The target is a RelE/ParE family toxin from a type II toxin-antitoxin system in Gammaproteobacteria. The site is a mostly helical patch with an adjoining strand and loops, and the binder is a nanobody. Every structure and binding outcome here is computed, not measured.

Target sequence: MNKRRIVFSPRASERLAQIATFLSEQGLSNAFIINYLQQFERWLNQVLIEFPDSGIPMPEFGAEIRKVCYKKYSFVYRVTASQIEILTVYRENLP

Starting nanobody: QVQLVESGGGSVQAGGSLRLSCVASGDTLSIYSLGWFRQAPGKEREGVAALILDISRTYYADSVKGRFTVSLDNAKNTVYLQMNSLKPEDTALYYCAAVDLTSSPGTSMRDADYWGQGTQVTVSA

In silico complex, binder last:
């Protein structure tokens, strides 16, 4: 079966690490943070693999760039034939 | 464990409507992510609509947006697919699927743990 895979760009991976560091600095346990980040992966796989066009188009960033939001985080992504590439991650009022 | 049984398929002329039902037994649907898939002859199975319960949002394939509506009736433990403005291209075997919310983070809707046996929808020109 042909199935797209979600991949995180180096920038998106760095952003997730920064988010994890921020949450750790707020006193949250490593176990909580790991589970929290796994929820993002779960949601992205359940939504974007089957419904890659569900995100809001972001034409100012380029053709085929879209954004989805989950738990106040925005995931900017691009769809190709084999992949859904997460380009970056941000929260509206945080780095 | 949940068992899923679809019903409501049939033949209809283009422009018509059908409502599919997926009745669950063995567990409550409110603890699952739920979806409708379809497979036309010679084509791969594709996602049509989903209801992701951890955020209470619905998702649709572009080809059905504005025409199809997915909903859950907790009291009847039934998920519905209301299909309006049907086209011949909607002809397919329609399946109901459920993903356990404790599944691994890499699990997509098409890798659902539970599937019904399907109900046929045929739309004539």
């Amino acid at each position: 079966m042909n199935k797209r895979r979600i991949v995180f760009s180096p920038r998106a991976s760095e952003r997730l690490a920064q988010i994890a560091t921020f949450l750790s600095e707020q006193g949250l346990s490593n176990a909580f943070i790991i589970n929290y980040l796994q929820q993002f992966e779960r949601w992205l796989n359940q939504v974007l693999i089957e419904f890659p066009d569900s995100g809001i188009p972001m034409p100012e960033f380029g053709a085929e760039i879209r954004k989805v939001c989950y738990k106040k985080y925005s995931f900017v992504y691009r769809v190709t034939a084999s992949q859904i590439e997460i380009l970056t991650v941000y929260r509206e009022n945080l780095p | 464990q949940v068992q899923l049984v679809e019903s409501g398929g049939g033949s209809v002329q283009a422009g018509g409507s059908l409502r599919l039902s997926c009745v669950a037994s063995g567990d409550t649907l409110s603890i699952y992510s739920l979806g409708w898939f379809r497979q036309a002859p010679g084509k791969e199975r594709e996602g049509v609509a989903a209801l992701i319960l951890d955020i209470s949002r619905t998702y649709y394939a572009d080809s059905v947006k504005g025409r199809f509506t997915v909903s859950l009736d907790n009291a009847k433990n039934t998920v519905y697919l209301q299909m309006n403005s049907l086209k011949p291209e909607d002809t397919a075997l329609y399946y109901c699927a459920a993903v356990d919310l404790t599944s691994s983070p890499g699990t997509s809707m098409r890798d659902a743990d539970y599937w019904g046996q399907g109900t046929q929808v045929t739309v004539s020109a």

Numbering runs sequentially along each chain, without an antibody scheme. The target's helical stretch presents R42, W43, Q46, V47 and I49. Nearby loops add K3, E50, F51 and K71, and the strand supplies C69 and Y70. Mutations are always in the nanobody, and each mutant is compared with the reference, the best design so far.

## Positions 52, 57 and 101

How does affinity compare after I52A, R57N and L101F? It is predicted to be far lower, and no reliable complex emerges. In CDR2, R57 hydrogen-bonds to the backbone of target C69 and I52 grazes W43, Q46 and V47, while L101 in CDR3 brushes R42. The blame can't be divided among the three.

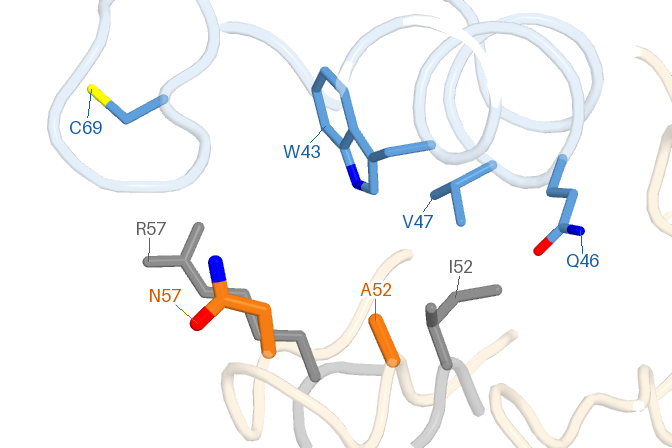
I52A and R57N beside W43, Q46, V47 and C69, with old side chains gray, new ones orange and target residues blue. These views use one predicted model apiece and draw its polar contacts as dashes; the text goes by what most predictions agree on, which may be fewer bonds.

## Positions 55, 57 and 107

Do I55V, R57Q and T107S help or hinder? Neither, really, in the prediction. The shorter V55 keeps target Y70 but loses W43, Q57 gives up the hydrogen bond to C69, and position 107 stays peripheral. A new hydrogen bond from framework E44 to the backbone of target M1 may compensate.

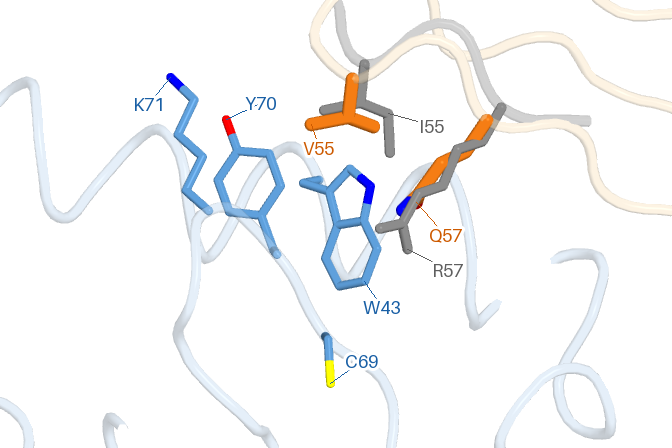
I55V and R57Q near target W43, C69, Y70 and K71.

## Position 106

Does binding drop with G106L? No, it is predicted to climb. The CDR3 glycine hardly reaches target E41 and N45, whereas leucine rests against E41. Nanobody Y32 also settles against R42 and Q46, and I52 against W43, though M109 loosens from Q46. The gain may therefore be spread across the loops. This becomes the reference.

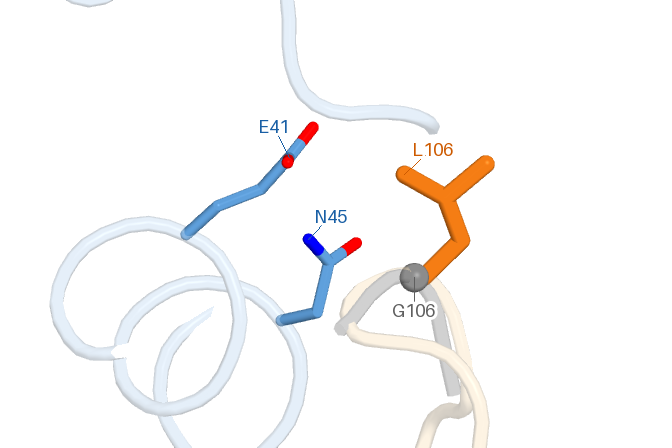
G106L with target E41 and N45.

## Position 109

What is the likely effect of M109F? A large predicted loss, with no dependable binding pose. This CDR3 methionine only skims target Q46, so lost contacts explain little. Perhaps this version of the loop can't accommodate a rigid ring.

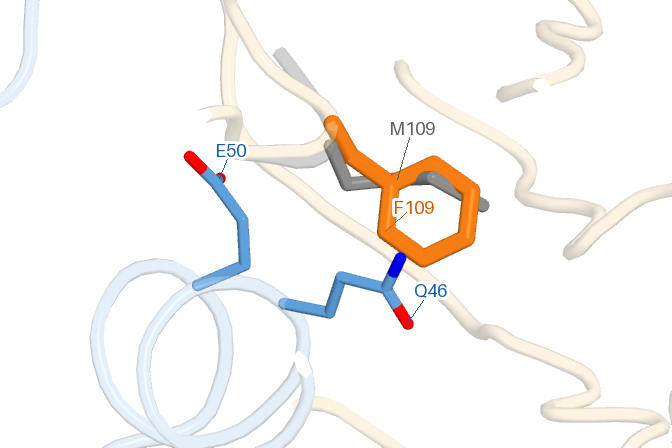
M109F with target Q46 and E50.

## Positions 55, 99 and 110

Are I55M, V99H and R110A likely to be harmful? Yes, severely: the modelled complex becomes unreliable. I55 lies against target W43 and Y70, V99 against Q46, and R110 forms a salt bridge with E50. Alanine can't replace that charge pair, making it a plausible but unproven culprit.

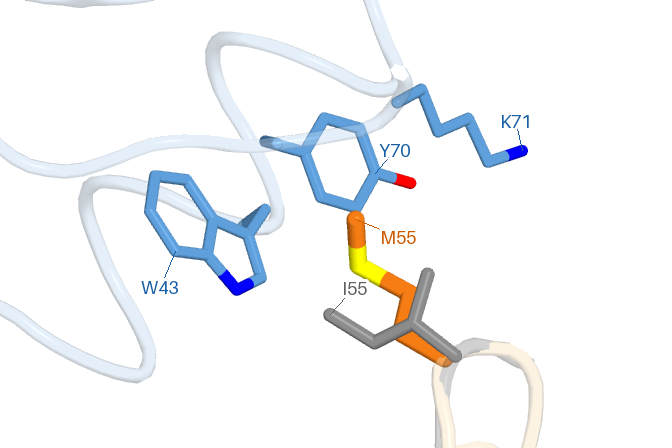
I55M, overlaid on the earlier pose, near target W43, Y70 and K71.

## Position 55

Is binding diminished by I55V alone? Yes, the prediction is weaker. Isoleucine spans target W43 and Y70, but valine, one carbon smaller, holds neither steadily. Other contacts reshuffle: nanobody L53 takes over W43 from I52, and Y32 lets go of R42 and Q46.

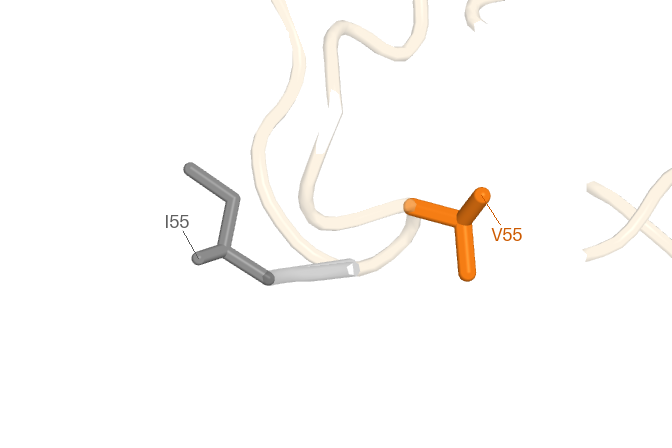
I55V, with the old binder overlaid on the new pose and no target residue close enough to draw.

## Position 59

How does affinity compare after Y59I? It is predicted to be far lower, without a trustworthy pose. This CDR2 tyrosine hydrogen-bonds to target W43 and nestles against W43, V47 and F51. Isoleucine is hydrophobic too, but lacks the ring and hydroxyl that seem to suit this patch.

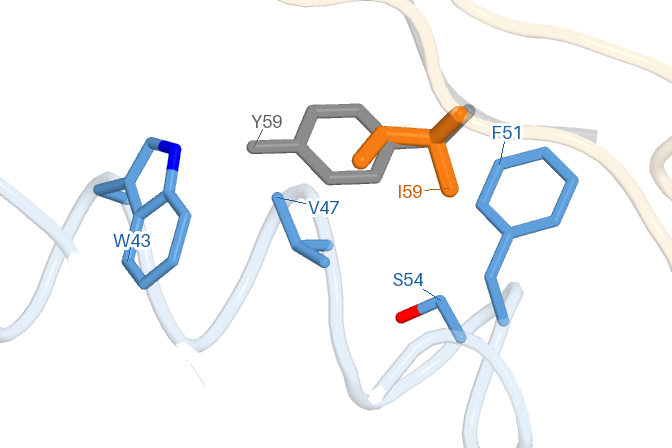
Y59I with target W43, V47, F51 and S54.

## Positions 29, 55 and 108

Are L29S, I55V and S108T a help or a hindrance? A predicted help. Position 29 in CDR1 has no lasting target contact either way, and T108 meets I49 as serine did. V55 now lies against Y70 and K71, while nanobody D54 leans on Y70 and L101 gains a backbone hydrogen bond to R42. Since I55V alone scores as a loss, context evidently matters. All three carry forward.

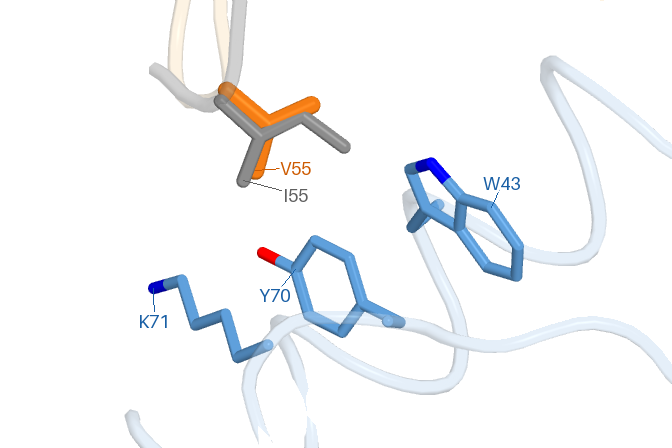
I55V with target W43, Y70 and K71.

## Positions 32, 33 and 104

Does binding drop with Y32F, S33V and S104A? Yes, sharply in the prediction, which finds no convincing complex. Each mutation removes a hydroxyl. In CDR1, Y32 sits against target R42 and Q46, and S33 hydrogen-bonds to Q46, while S104 in CDR3 only grazes R42. Losing the S33 bond is one possible cause.

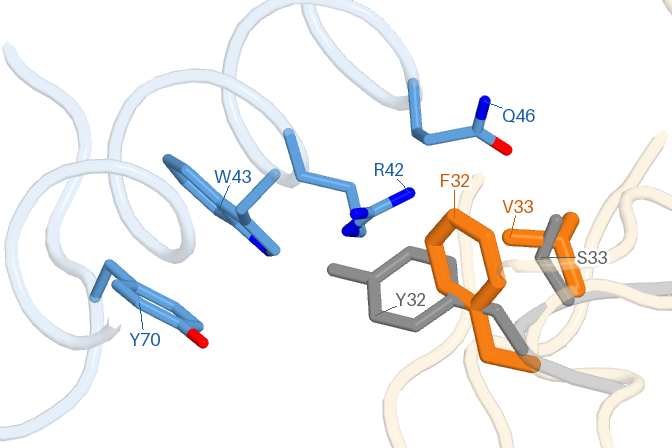
Y32F and S33V, overlaid on the earlier pose, near target R42, W43, Q46 and Y70.

## Positions 55, 106 and 108

What is the likely effect of V55I, L106G and T108S? No real change is expected. I55 trades target K71 for W43, G106 pulls away from E41, and S108 still meets I49. Only L29S now separates this mutant from the start, and the contacts don't explain why it keeps pace. The reference stays.

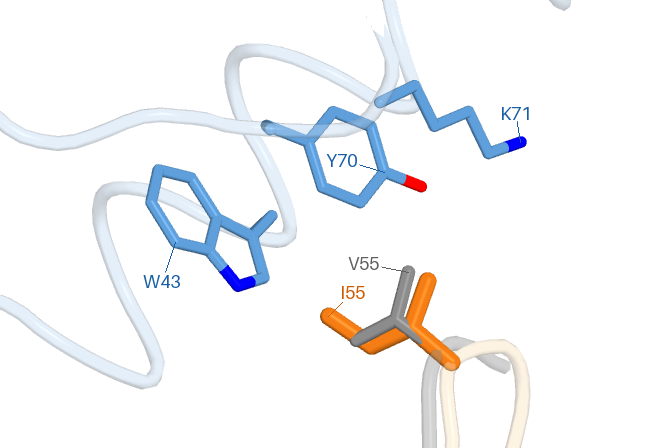
V55I with target W43, Y70 and K71.

## Positions 52, 54 and 106

Are I52L, D54F and L106H likely to be harmful? Yes, predicted binding falls steeply and the pose becomes uncertain. I52 contacts target V47, L106 contacts E41, and D54 hydrogen-bonds to Y70. Phenylalanine can't make that bond, though the other mutations may contribute.

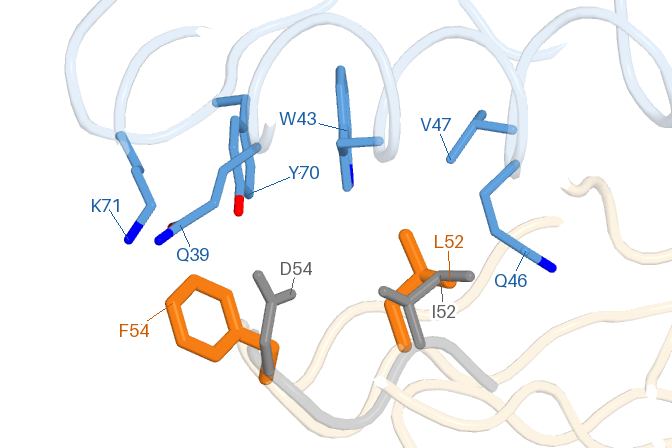
I52L and D54F near target W43, Q46, V47, Y70 and K71.

## Position 54

Is binding diminished by D54G? Yes, according to the prediction. Glycine loses both the hydrogen bond and the close contact with target Y70, and neighbouring V55 slips off K71. The aspartate appears to secure this end of CDR2.

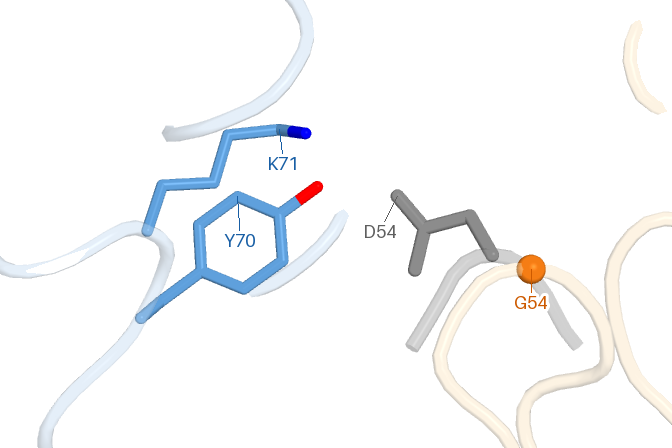
D54G with target Y70 and K71.

## Positions 57, 106 and 109

How does affinity compare after R57E, L106G and M109F? It is predicted to be higher. E57 skims target C69, as arginine does in the reference, and G106 gives up the close contact with E41. F109 now lies against E50 and F51, a sensible place for an aromatic ring. M109F fared badly alone in an earlier background, so glycine may give the loop freedom to seat it, but no mutation here can claim sole credit. This is the new reference.

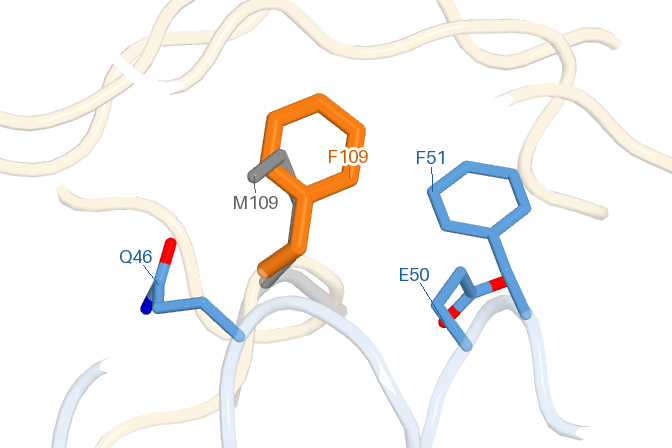
M109F with target Q46, E50 and F51.

## Positions 59, 106 and 111

Do Y59G, G106D and D111F help or hinder? They are a major predicted hindrance, leaving no credible pose. Glycine strips away the ring that covers target W43, V47 and F51. D106 puts an acid near E41, and F111 removes a CDR3 salt bridge to K3. Any of these could matter.

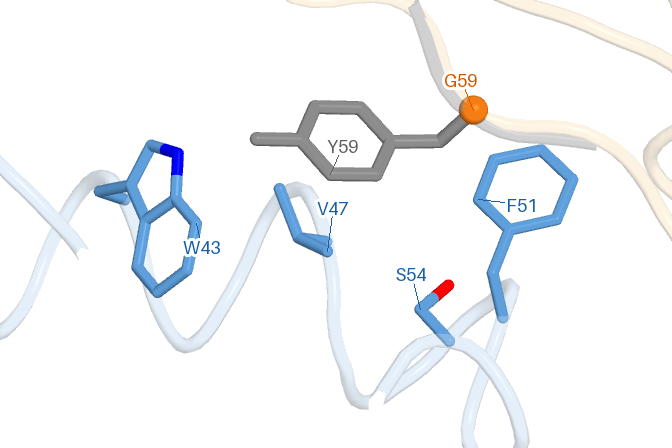
Y59G, overlaid on the earlier pose, near target W43, V47, F51 and S54.

## Positions 59, 107 and 111

Does binding drop with Y59R, T107N and D111L? Yes, the predicted drop is large and the pose unresolved. Arginine brings charge to a hydrophobic patch, and leucine can't pair with target K3. T107 bonds to Q46 through a backbone hydrogen bond, so its replacement is harder to judge.

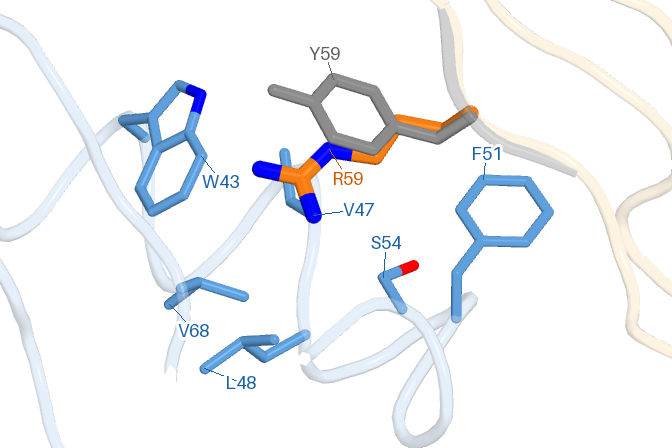
Y59R, overlaid on the earlier pose, near target W43, V47, F51 and S54.

## Position 103

What is the likely effect of S103H? Predicted binding holds about level. This CDR3 position loses its backbone hydrogen bond to target R42, but nanobody T108 gains one to Q46, possibly an even trade. Serine stays.

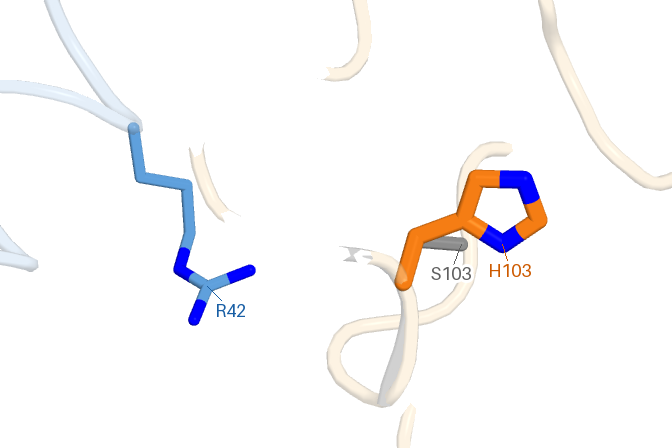
S103H with target R42.

## Position 32

Is Y32V likely to be harmful? Yes, a loss is predicted. Tyrosine's broad ring lies against target R42 and Q46, which valine can only brush. Nanobody L101 also loosens from R42 and T107 loses its bond to Q46, suggesting that the ring helps position CDR3.

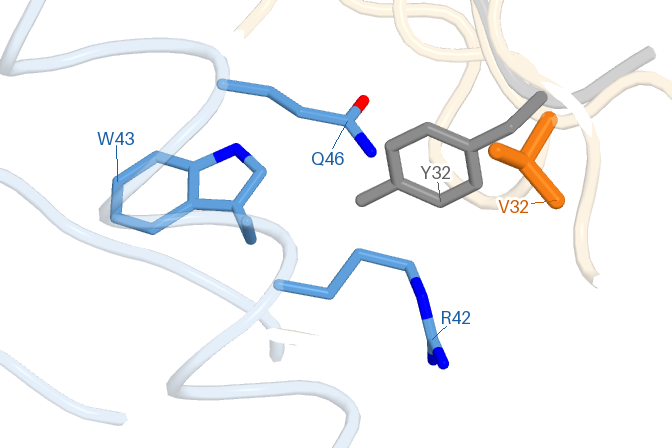
Y32V with target R42, W43 and Q46.

## Positions 52, 103 and 111

Is binding diminished by I52T, S103F and D111N? Yes, greatly in the prediction, with no reliable docking. Threonine adds polarity beside target V47, phenylalanine adds bulk by R42, and asparagine removes the charge that pairs with K3. Histidine is tolerated at 103, so size alone is a doubtful explanation.

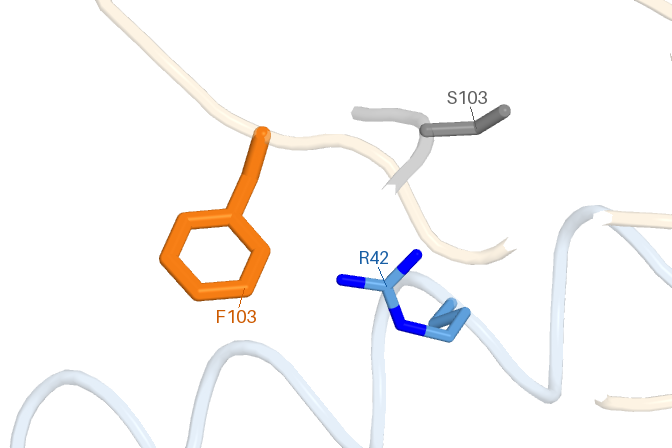
S103F, overlaid on the earlier pose, near target R42.

## Position 104

How does affinity compare after S104N? It is predicted to be roughly unchanged. Both small polar side chains only graze target R42, and nanobody L101 loosens from that arginine at little apparent cost. The mutation isn't kept.

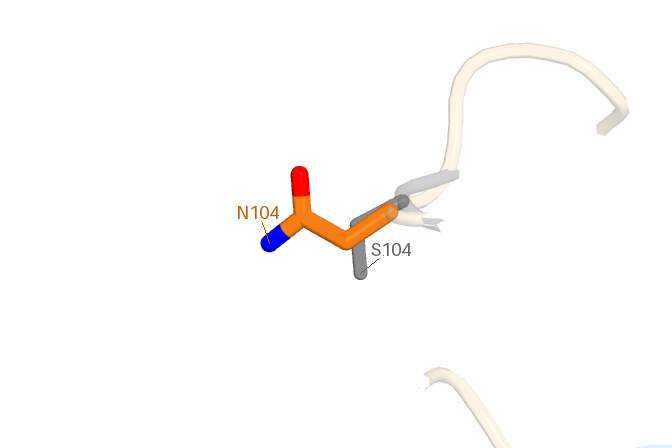
S104N, with no target residue close enough to draw.

## What this target wants

The best design carries L29S, I55V, R57E, S108T and M109F. It is predicted to bind far better than the start, with a confidently modelled interface.

Final nanobody: QVQLVESGGGSVQAGGSLRLSCVASGDTSSIYSLGWFRQAPGKEREGVAALILDVSETYYADSVKGRFTVSLDNAKNTVYLQMNSLKPEDTALYYCAAVDLTSSPGTTFRDADYWGQGTQVTVSA

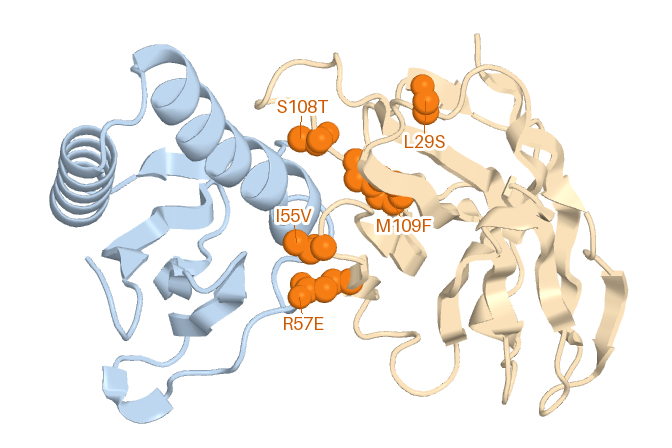
The final complex, target pale blue and nanobody pale orange, with side chains that differ from the start as orange spheres.

The predictions favor tyrosine at nanobody position 59, covering target W43, V47 and F51, and a broad ring at 32 against R42 and Q46. They also favor aspartate at 54, which in the final design hydrogen-bonds to Y70 and forms a salt bridge with K71. Single mutations support all three, and shrinking these side chains is the clearest thing to avoid.

The predictions also lean toward keeping a hydrophobic I52 by target V47, the S33 hydrogen bond to Q46, and the salt bridges from R110 to E50 and D111 to K3. That evidence is weaker, because each changes only alongside other mutations.

Nanobody positions 103 and 104 tolerate the polar swaps tried alone. Positions 55, 106 and 109 depend on their surroundings: the predictions favor valine, glycine and phenylalanine there in the final combination, but not as mutations to transplant one at a time.